Interviewer: The surface in question, on a bacterial pyridoxamine 5'-phosphate oxidase, combines several arginines, a glycine-rich loop and nearby methionines.

The target sequence is: MASWQDLERDFGEFAAKVKARFEAGTNKTIATLRRDGSPRISASEMKFDDGQITFGMMGGSMKLRDVRRDPRIAIHSPTLEPPAEHPESWPGDAKLAGRAVEVPPPPDTPFAGAGFFRVEITELALTYVGEPADHLVIESWDADHGYRRRTRE

The starting minibinder, where every replacement is made, is: SRERDRREREAIAKVLSELVAEIKAFKAANPDASRFAKEDGLSAITEKYYKKLSEVVAKYENPEIIEGGYDGYDDILEALVENV

Predicted complex (target, then binder):
């Protein structure tokens, strides 16, 4: 597993593109595990803060209980659709998988009972339109195989 | 103090009783709701009452609960969502 800081240090250009995709919108999609192991999908905000990817969950929410029971998560960047006339303008997307590690609430936290987490990253992927815009680029990292780059027409 | 602890327990019990009543009413009003609709509605209810519990804890200044949050109630909330 790696911290965000580790990926920024070792794969700076890749990490910067991933960060740009996640920061392209406020709401990300997070997957957590229900008690029976089935997936739950919900909206989440996410921050890049002090070398970590962090997020919070409302006190009493089902997703907070999911993560406290089983820390495995995945997060997808905001979904951005290009105009129909310009599919080549699609900005791409990013996703990660990892484990949520609970951290103390930030200073001045307004939400009593909220849980706050940093991410230990196991997998990271980025897909975007290449140059020229006749192919896709897929960049990925995982702990077992490291950084990889592929293209697809 | 013992009186402060007793008042806190009574306030918590009242909040939990209201939570149970609201969950039961929600389920009775929505017997055929999809899994997503049921979960979203119940989560909104449990979020509201968790906030009310935090207000009770803050009012009575219980350092053990304030520092640790309300984790002892998570199993109760989950059981109510699943079984009530």
């Amino acid at each position: 597993m790696a911290s965000w800081q580790d990926l920024e240090r070792d794969f700076g250009e890749f990490a910067a593109k991933v960060k740009a995709r996640f920061e392209a919108g406020t709401n990300k999609t997070i997957a957590t595990l229900r008690r029976d192991g089935s997936p739950r999908i919900s909206a989440s905000e996410m921050k890049f803060d002090d070398g970590q990817i962090t997020f919070g969950m409302m006190g009493g929410s089902m997703k907070l209980r999911d993560v406290r029971r089983d820390p495995r998560i995945a997060i997808h960047s905001p979904t951005l659709e290009p105009p129909a006339e310009h599919p080549e303008s699609w900005p791409g997307d990013a996703k990660l998988a990892g484990r949520a590690v609970e951290v103390p609430p930030p200073p001045d936290t307004p939400f009593a009972g909220a849980g706050f987490f940093r991410v230990e990253i196991t997998e990271l992927a980025l897909t975007y339109v290449g140059e020229p815009a006749d192919h896709l680029v897929i960049e990925s990292w995982d702990a077992d195989h490291g950084y990889r780059r592929r293209t697809r027409e | 103090s013992r009186e402060r602890d007793r008042r806190e327990r009574e306030a918590i019990a009242k909040v939990l009783s209201e939570l149970v009543a609201e969950i039961k009413a929600f389920k009775a009003a929505n017997p055929d709701a999809s899994r997503f609709a049921k979960e979203d509605g119940l989560s909104a209810i449990t979020e509201k009452y968790y906030k009310k519990l935090s207000e009770v804890v803050a009012k009575y200044e219980n350092p053990e609960i304030i520092e640790g949050g309300y984790d002892g109630y998570d199993d109760i909330l989950e059981a109510l969502v699943e079984n009530v």

What is the evidence?

Designer: Every structure and outcome here is a computed prediction, with no binding measurements behind it.

Interviewer: What comes of phenylalanine 36 to threonine, glutamate 47 to asparagine, serine 54 to glycine and aspartate 74 to glutamate?

Designer: Predicted affinity falls. Neither this design nor the start, our baseline, has a reliable placement on the target, so contacts cannot explain it.

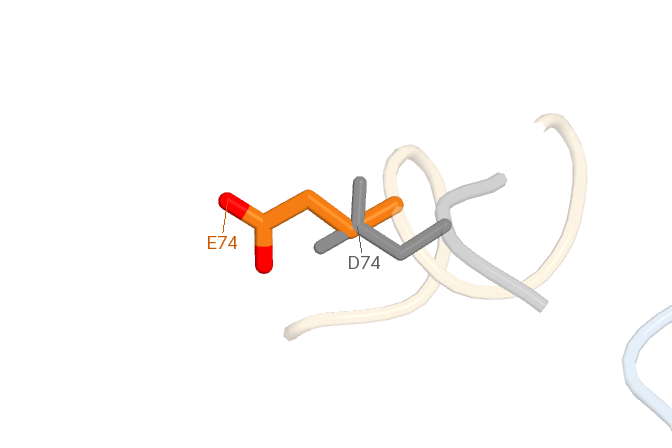
Aspartate 74 to glutamate, old binder overlaid on the new pose, with the old side chain gray, the new orange, and no target residue (otherwise blue) near enough to draw. In every panel, a dashed line is a polar contact in that particular model; a bond that most other predictions lack is treated as absent in the text.

Interviewer: And arginine 35 to isoleucine, glutamate 39 to threonine, glutamate 47 to glutamine and glutamate 78 to lysine?

Designer: That is a poorer predicted binder. Helix 2 loses charges and helix 3 has one reversed, but placement remains uncertain.

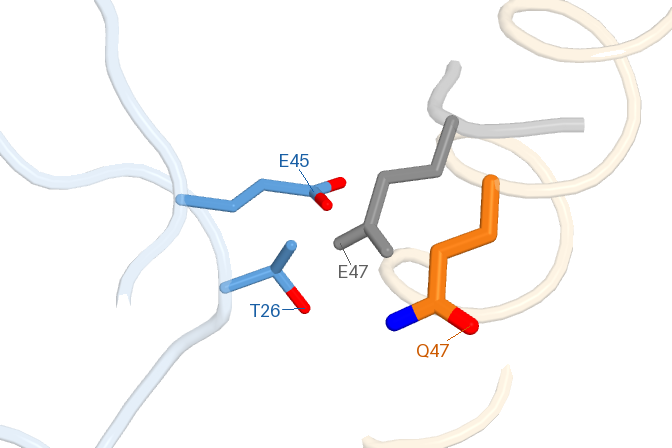
Glutamate 47 to glutamine near target Thr26 and Glu45, old binder overlaid on the new pose.

Interviewer: Aspartate 74 to glutamate alone?

Designer: Predicted affinity is essentially unchanged. The longer acid on helix 3 just grazes target Arg65, and the start remains the baseline.

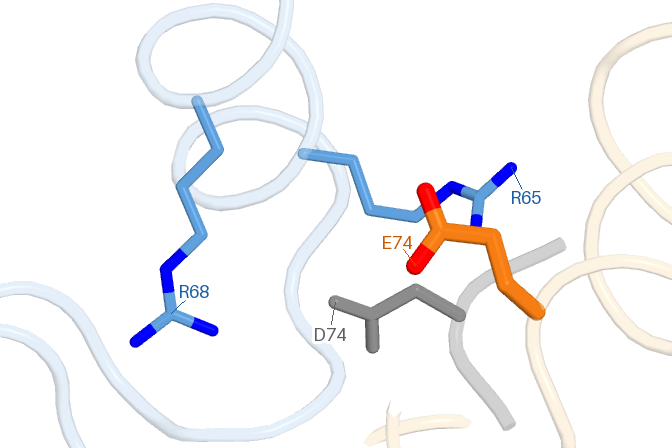
Aspartate 74 to glutamate, with target Arg65 and Arg68.

Interviewer: Arginine 35 to asparagine with glutamate 47 to tyrosine?

Designer: Predicted affinity falls. Both helix 2 positions become neutral, with no dependable interface to interpret.

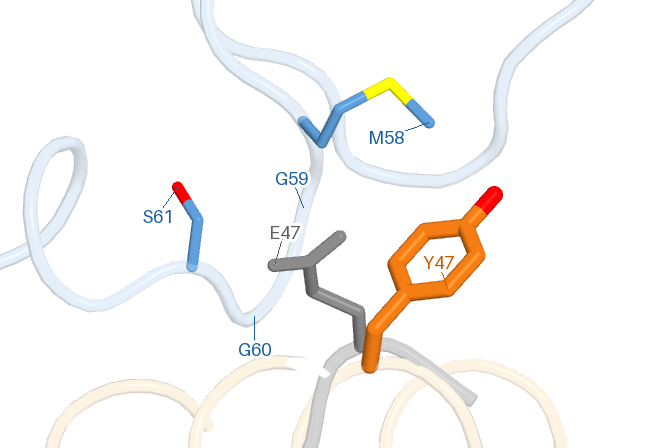
Glutamate 47 to tyrosine beside target Met58 through Ser61.

Interviewer: What about arginine 35 to leucine, glutamate 39 to tyrosine, glutamate 47 to histidine and aspartate 71 to tyrosine?

Designer: They make a poorer predicted binder. Trading charges for hydrophobic and aromatic groups leaves the docking unresolved.

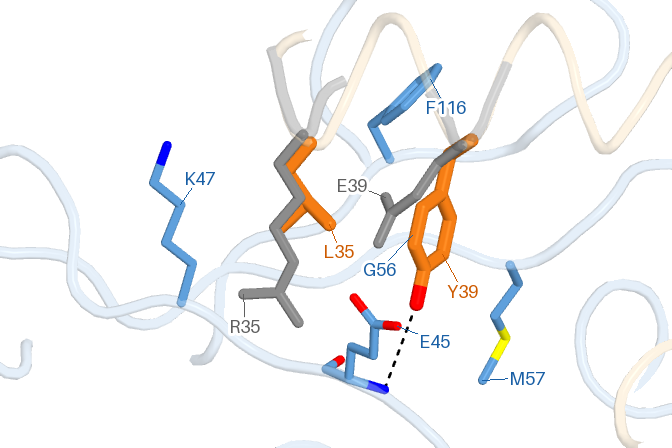
Glutamate 39 to tyrosine and arginine 35 to leucine near target Glu45, Lys47, Met57 and Phe116, old binder overlaid on the new pose.

Interviewer: Glutamate 39 to glutamine, glutamate 47 to arginine, serine 54 to glycine and aspartate 75 to glutamate?

Designer: Predicted affinity falls. The binder becomes less negative, perhaps unhelpful near arginines, but no trustworthy contacts confirm that.

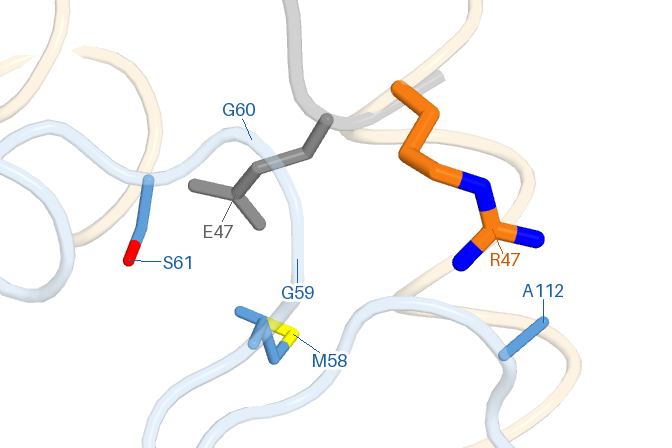
Glutamate 47 to arginine, with target Met58 through Ser61 and Ala112.

Interviewer: And glutamate 39 to aspartate?

Designer: This too is a poorer predicted binder. The acid has less reach, though without a settled placement the cause is unclear.

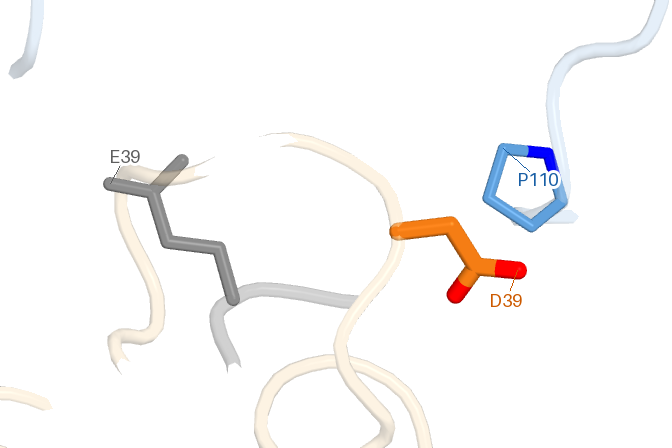
Glutamate 39 to aspartate near target Pro110, old binder overlaid on the new pose.

Interviewer: Alanine 37 to glutamate with tyrosine 50 to aspartate?

Designer: Predicted affinity rises sharply, and this becomes the baseline. The binder now has a defined placement. On helix 2, Asp50 rests against target Gly59 and Gly60, while binder Glu37 makes no lasting contact. Glycines leave their backbone accessible, which may suit a small polar group better than a bulky ring. Still, the replacements arrive together, so neither earns sole credit.

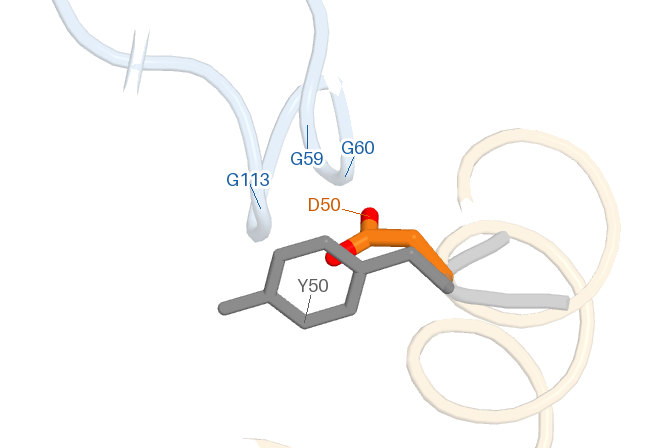
Tyrosine 50 to aspartate, with target Gly59, Gly60 and Gly113.

Interviewer: What about arginine 35 to phenylalanine, glutamate 47 to leucine, aspartate 50 to arginine and tyrosine 73 to leucine?

Designer: The design is a far poorer predicted binder, and its placement becomes uncertain. In the baseline, binder Arg35 forms a salt bridge with target Asp36, despite lying against the like-charged target Arg34. Binder Glu47 and Asp50 cover the glycine loop, which binder Tyr73 brushes. Losing the bridge or crowding that loop could each contribute.

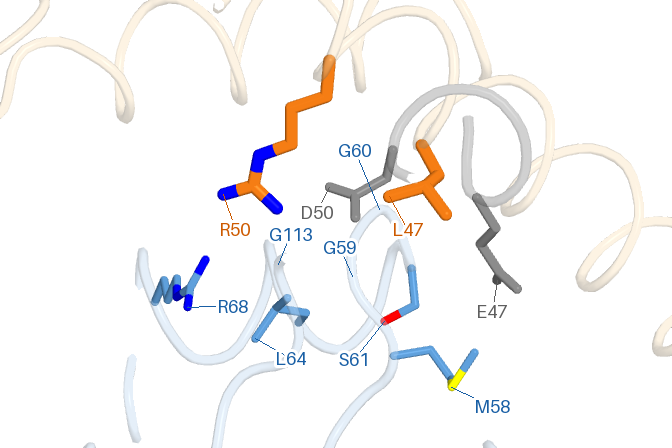
Glutamate 47 to leucine and aspartate 50 to arginine, with target Met58 through Ser61, Leu64 and Arg68.

Interviewer: Tyrosine 73 to asparagine with glutamate 78 to leucine?

Designer: Predicted affinity falls steeply, and the docking loses definition. Binder Tyr73 only skims target Gly60, and binder Glu78 only skims target Arg35 and Arg65. Such light contacts hardly explain the loss, although the acid may attract those arginines from a distance.

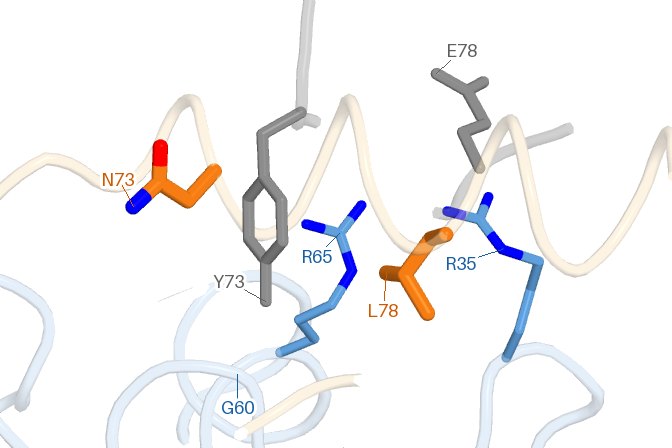
Glutamate 78 to leucine and tyrosine 73 to asparagine, overlaid on the baseline pose, with target Arg35, Gly60 and Arg65.

Interviewer: Leucine 42 to methionine, glutamate 47 to leucine, aspartate 50 to asparagine and valine 84 to leucine?

Designer: It is a poorer predicted binder, despite added contacts. Binder Met42 sits more fully against target Met62, and binder Leu47 adds target Met58 to its loop contacts. Binder Asn50 hydrogen bonds to the backbone of target Gly59 and Ala112, while position 84 stays unengaged. Removing two acids near a positive surface may outweigh those gains.

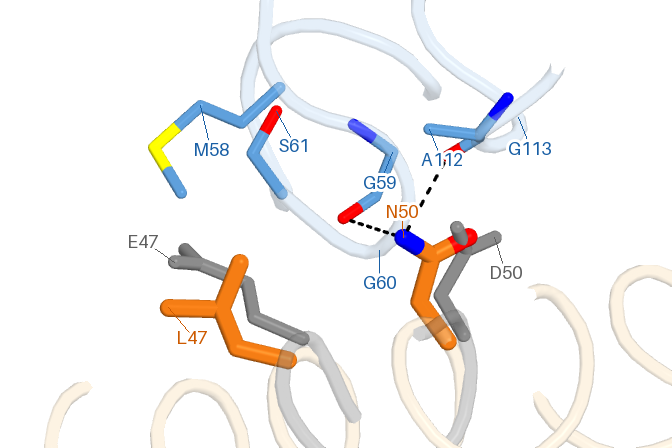
Aspartate 50 to asparagine and glutamate 47 to leucine, with target Met58 through Ser61, Ala112 and Gly113.

Interviewer: And glutamate 78 to tyrosine?

Designer: Predicted affinity falls a long way. The ring leans on target Arg35, and binder Val81 gains contact with target Met62, but the negative charge near target Arg35 and Arg65 is gone. As with leucine here, that suggests charge matters more than bulk.

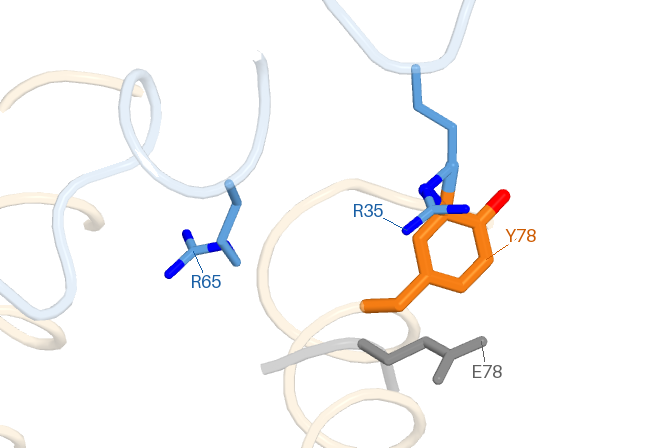
Glutamate 78 to tyrosine, with target Arg35 and Arg65.

Interviewer: Glutamate 82 to aspartate?

Designer: This is a better predicted binder and the new baseline. In the binder's tail, Glu82 bridges to target Arg35 and Arg65, whereas the shorter acid keeps only Arg65. Binder Leu42 and Val81 settle against target Met62, and binder Asp50 hydrogen bonds to the backbone of target Gly60, which binder Glu47 leaves. The gain may come from this reseating.

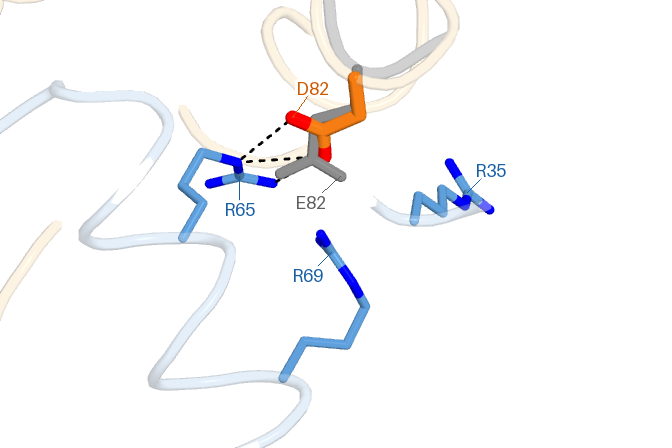
Glutamate 82 to aspartate, with target Arg35, Arg65 and Arg69.

Interviewer: What about valine 56 to isoleucine, glutamate 61 to glycine, aspartate 74 to glutamate and aspartate 75 to alanine?

Designer: Predicted affinity rises, and all four enter the baseline. Only position 74 steadily contacts the target, bridging to its Arg65 with either acid. Binder Glu39 now lies against target Arg40, binder Glu47 regains target Gly60, and binder Glu78 makes a backbone hydrogen bond to target Arg35. The contacts just gained by binder Leu42, Asp50 and Val81 disappear. Credit cannot be assigned, especially as Glu74 alone makes little difference to the start.

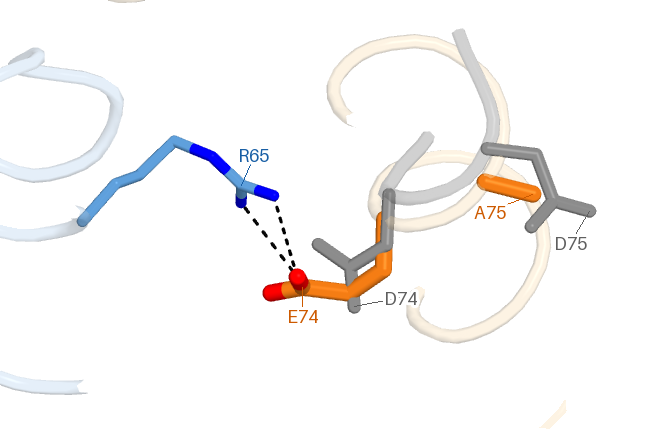
Aspartate 74 to glutamate and aspartate 75 to alanine, with target Arg65.

Interviewer: Glutamate 39 to glutamine with serine 54 to methionine?

Designer: The result is a much poorer predicted binder, with no reliable placement. Binder Glu39 forms salt bridges with target Arg34 and Arg40, which a neutral amide cannot. Binder Ser54 grazes target Ala112 and Gly113, where methionine might be too large. Either could be responsible.

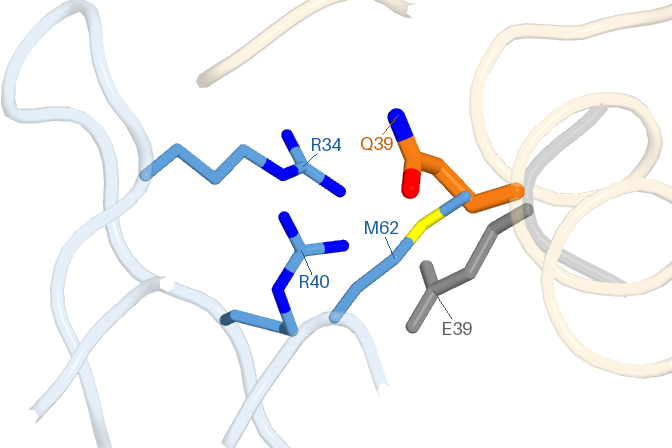
Glutamate 39 to glutamine, overlaid on the baseline pose, with target Arg34, Arg40 and Met62.

Interviewer: And serine 43 to phenylalanine?

Designer: Predicted affinity falls sharply. The serine fits against target Met62, while the ring lies on target Met58, Gly60 and Ser61. Binder Leu42, Thr46 and Val81 gain contacts, but binder Glu47 leaves the loop and binder Glu39 no longer rests on target Arg40. The bulk probably shifts helix 2.

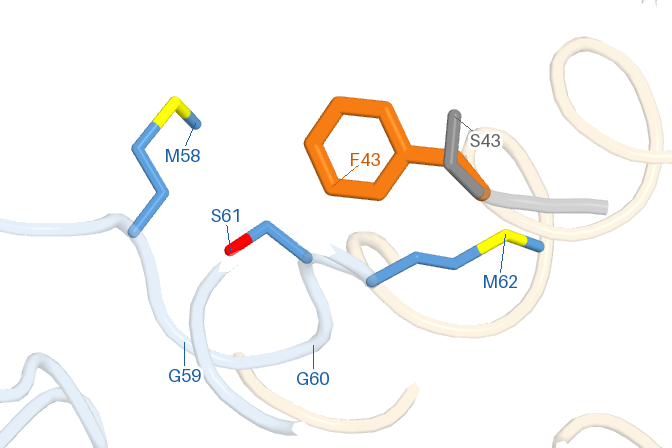
Serine 43 to phenylalanine, with target Met58 through Met62.

Interviewer: Which design is best overall?

Designer: The one carrying Glu37, Asp50, Ile56, Gly61, Glu74, Ala75 and Asp82. It is a far better predicted binder than the start, with a confidently modelled interface.

Its sequence is: SRERDRREREAIAKVLSELVAEIKAFKAANPDASRFEKEDGLSAITEKYDKKLSEIVAKYGNPEIIEGGYDGYEAILEALVDNV

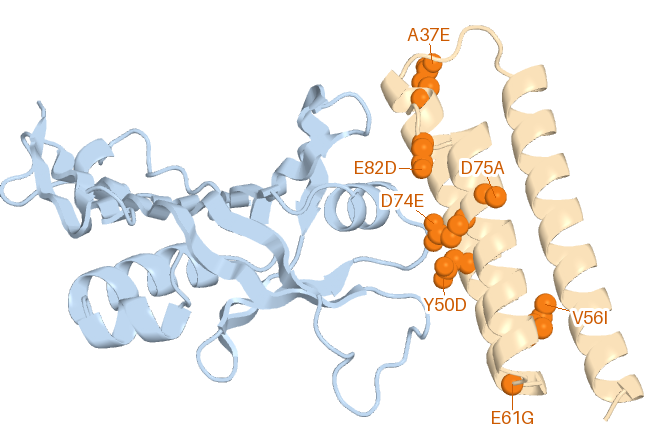
The final complex, target pale blue and binder pale orange, with side chains that differ from the start as orange spheres.

Interviewer: What does this target want from a binder?

Designer: The predictions favor acids facing its arginines: binder Glu39 at target Arg34 and Arg40, binder Glu74 and Asp82 at target Arg65, and binder Glu78 near target Arg35. Binder Arg35 pairs with target Asp36, while hydrophobic binder Leu77 and Val84 rest on target Arg65 and Met62 respectively.

Along the target's glycine loop and Met62, they favor small or polar binder side chains: Ser43, Thr46, Glu47 and Asp50. They disfavor aromatic bulk at 43 and 78 and, less certainly because those replacements come in groups, losing the acids at 39, 47 and 50. Extra contacts alone do not ensure higher predicted affinity.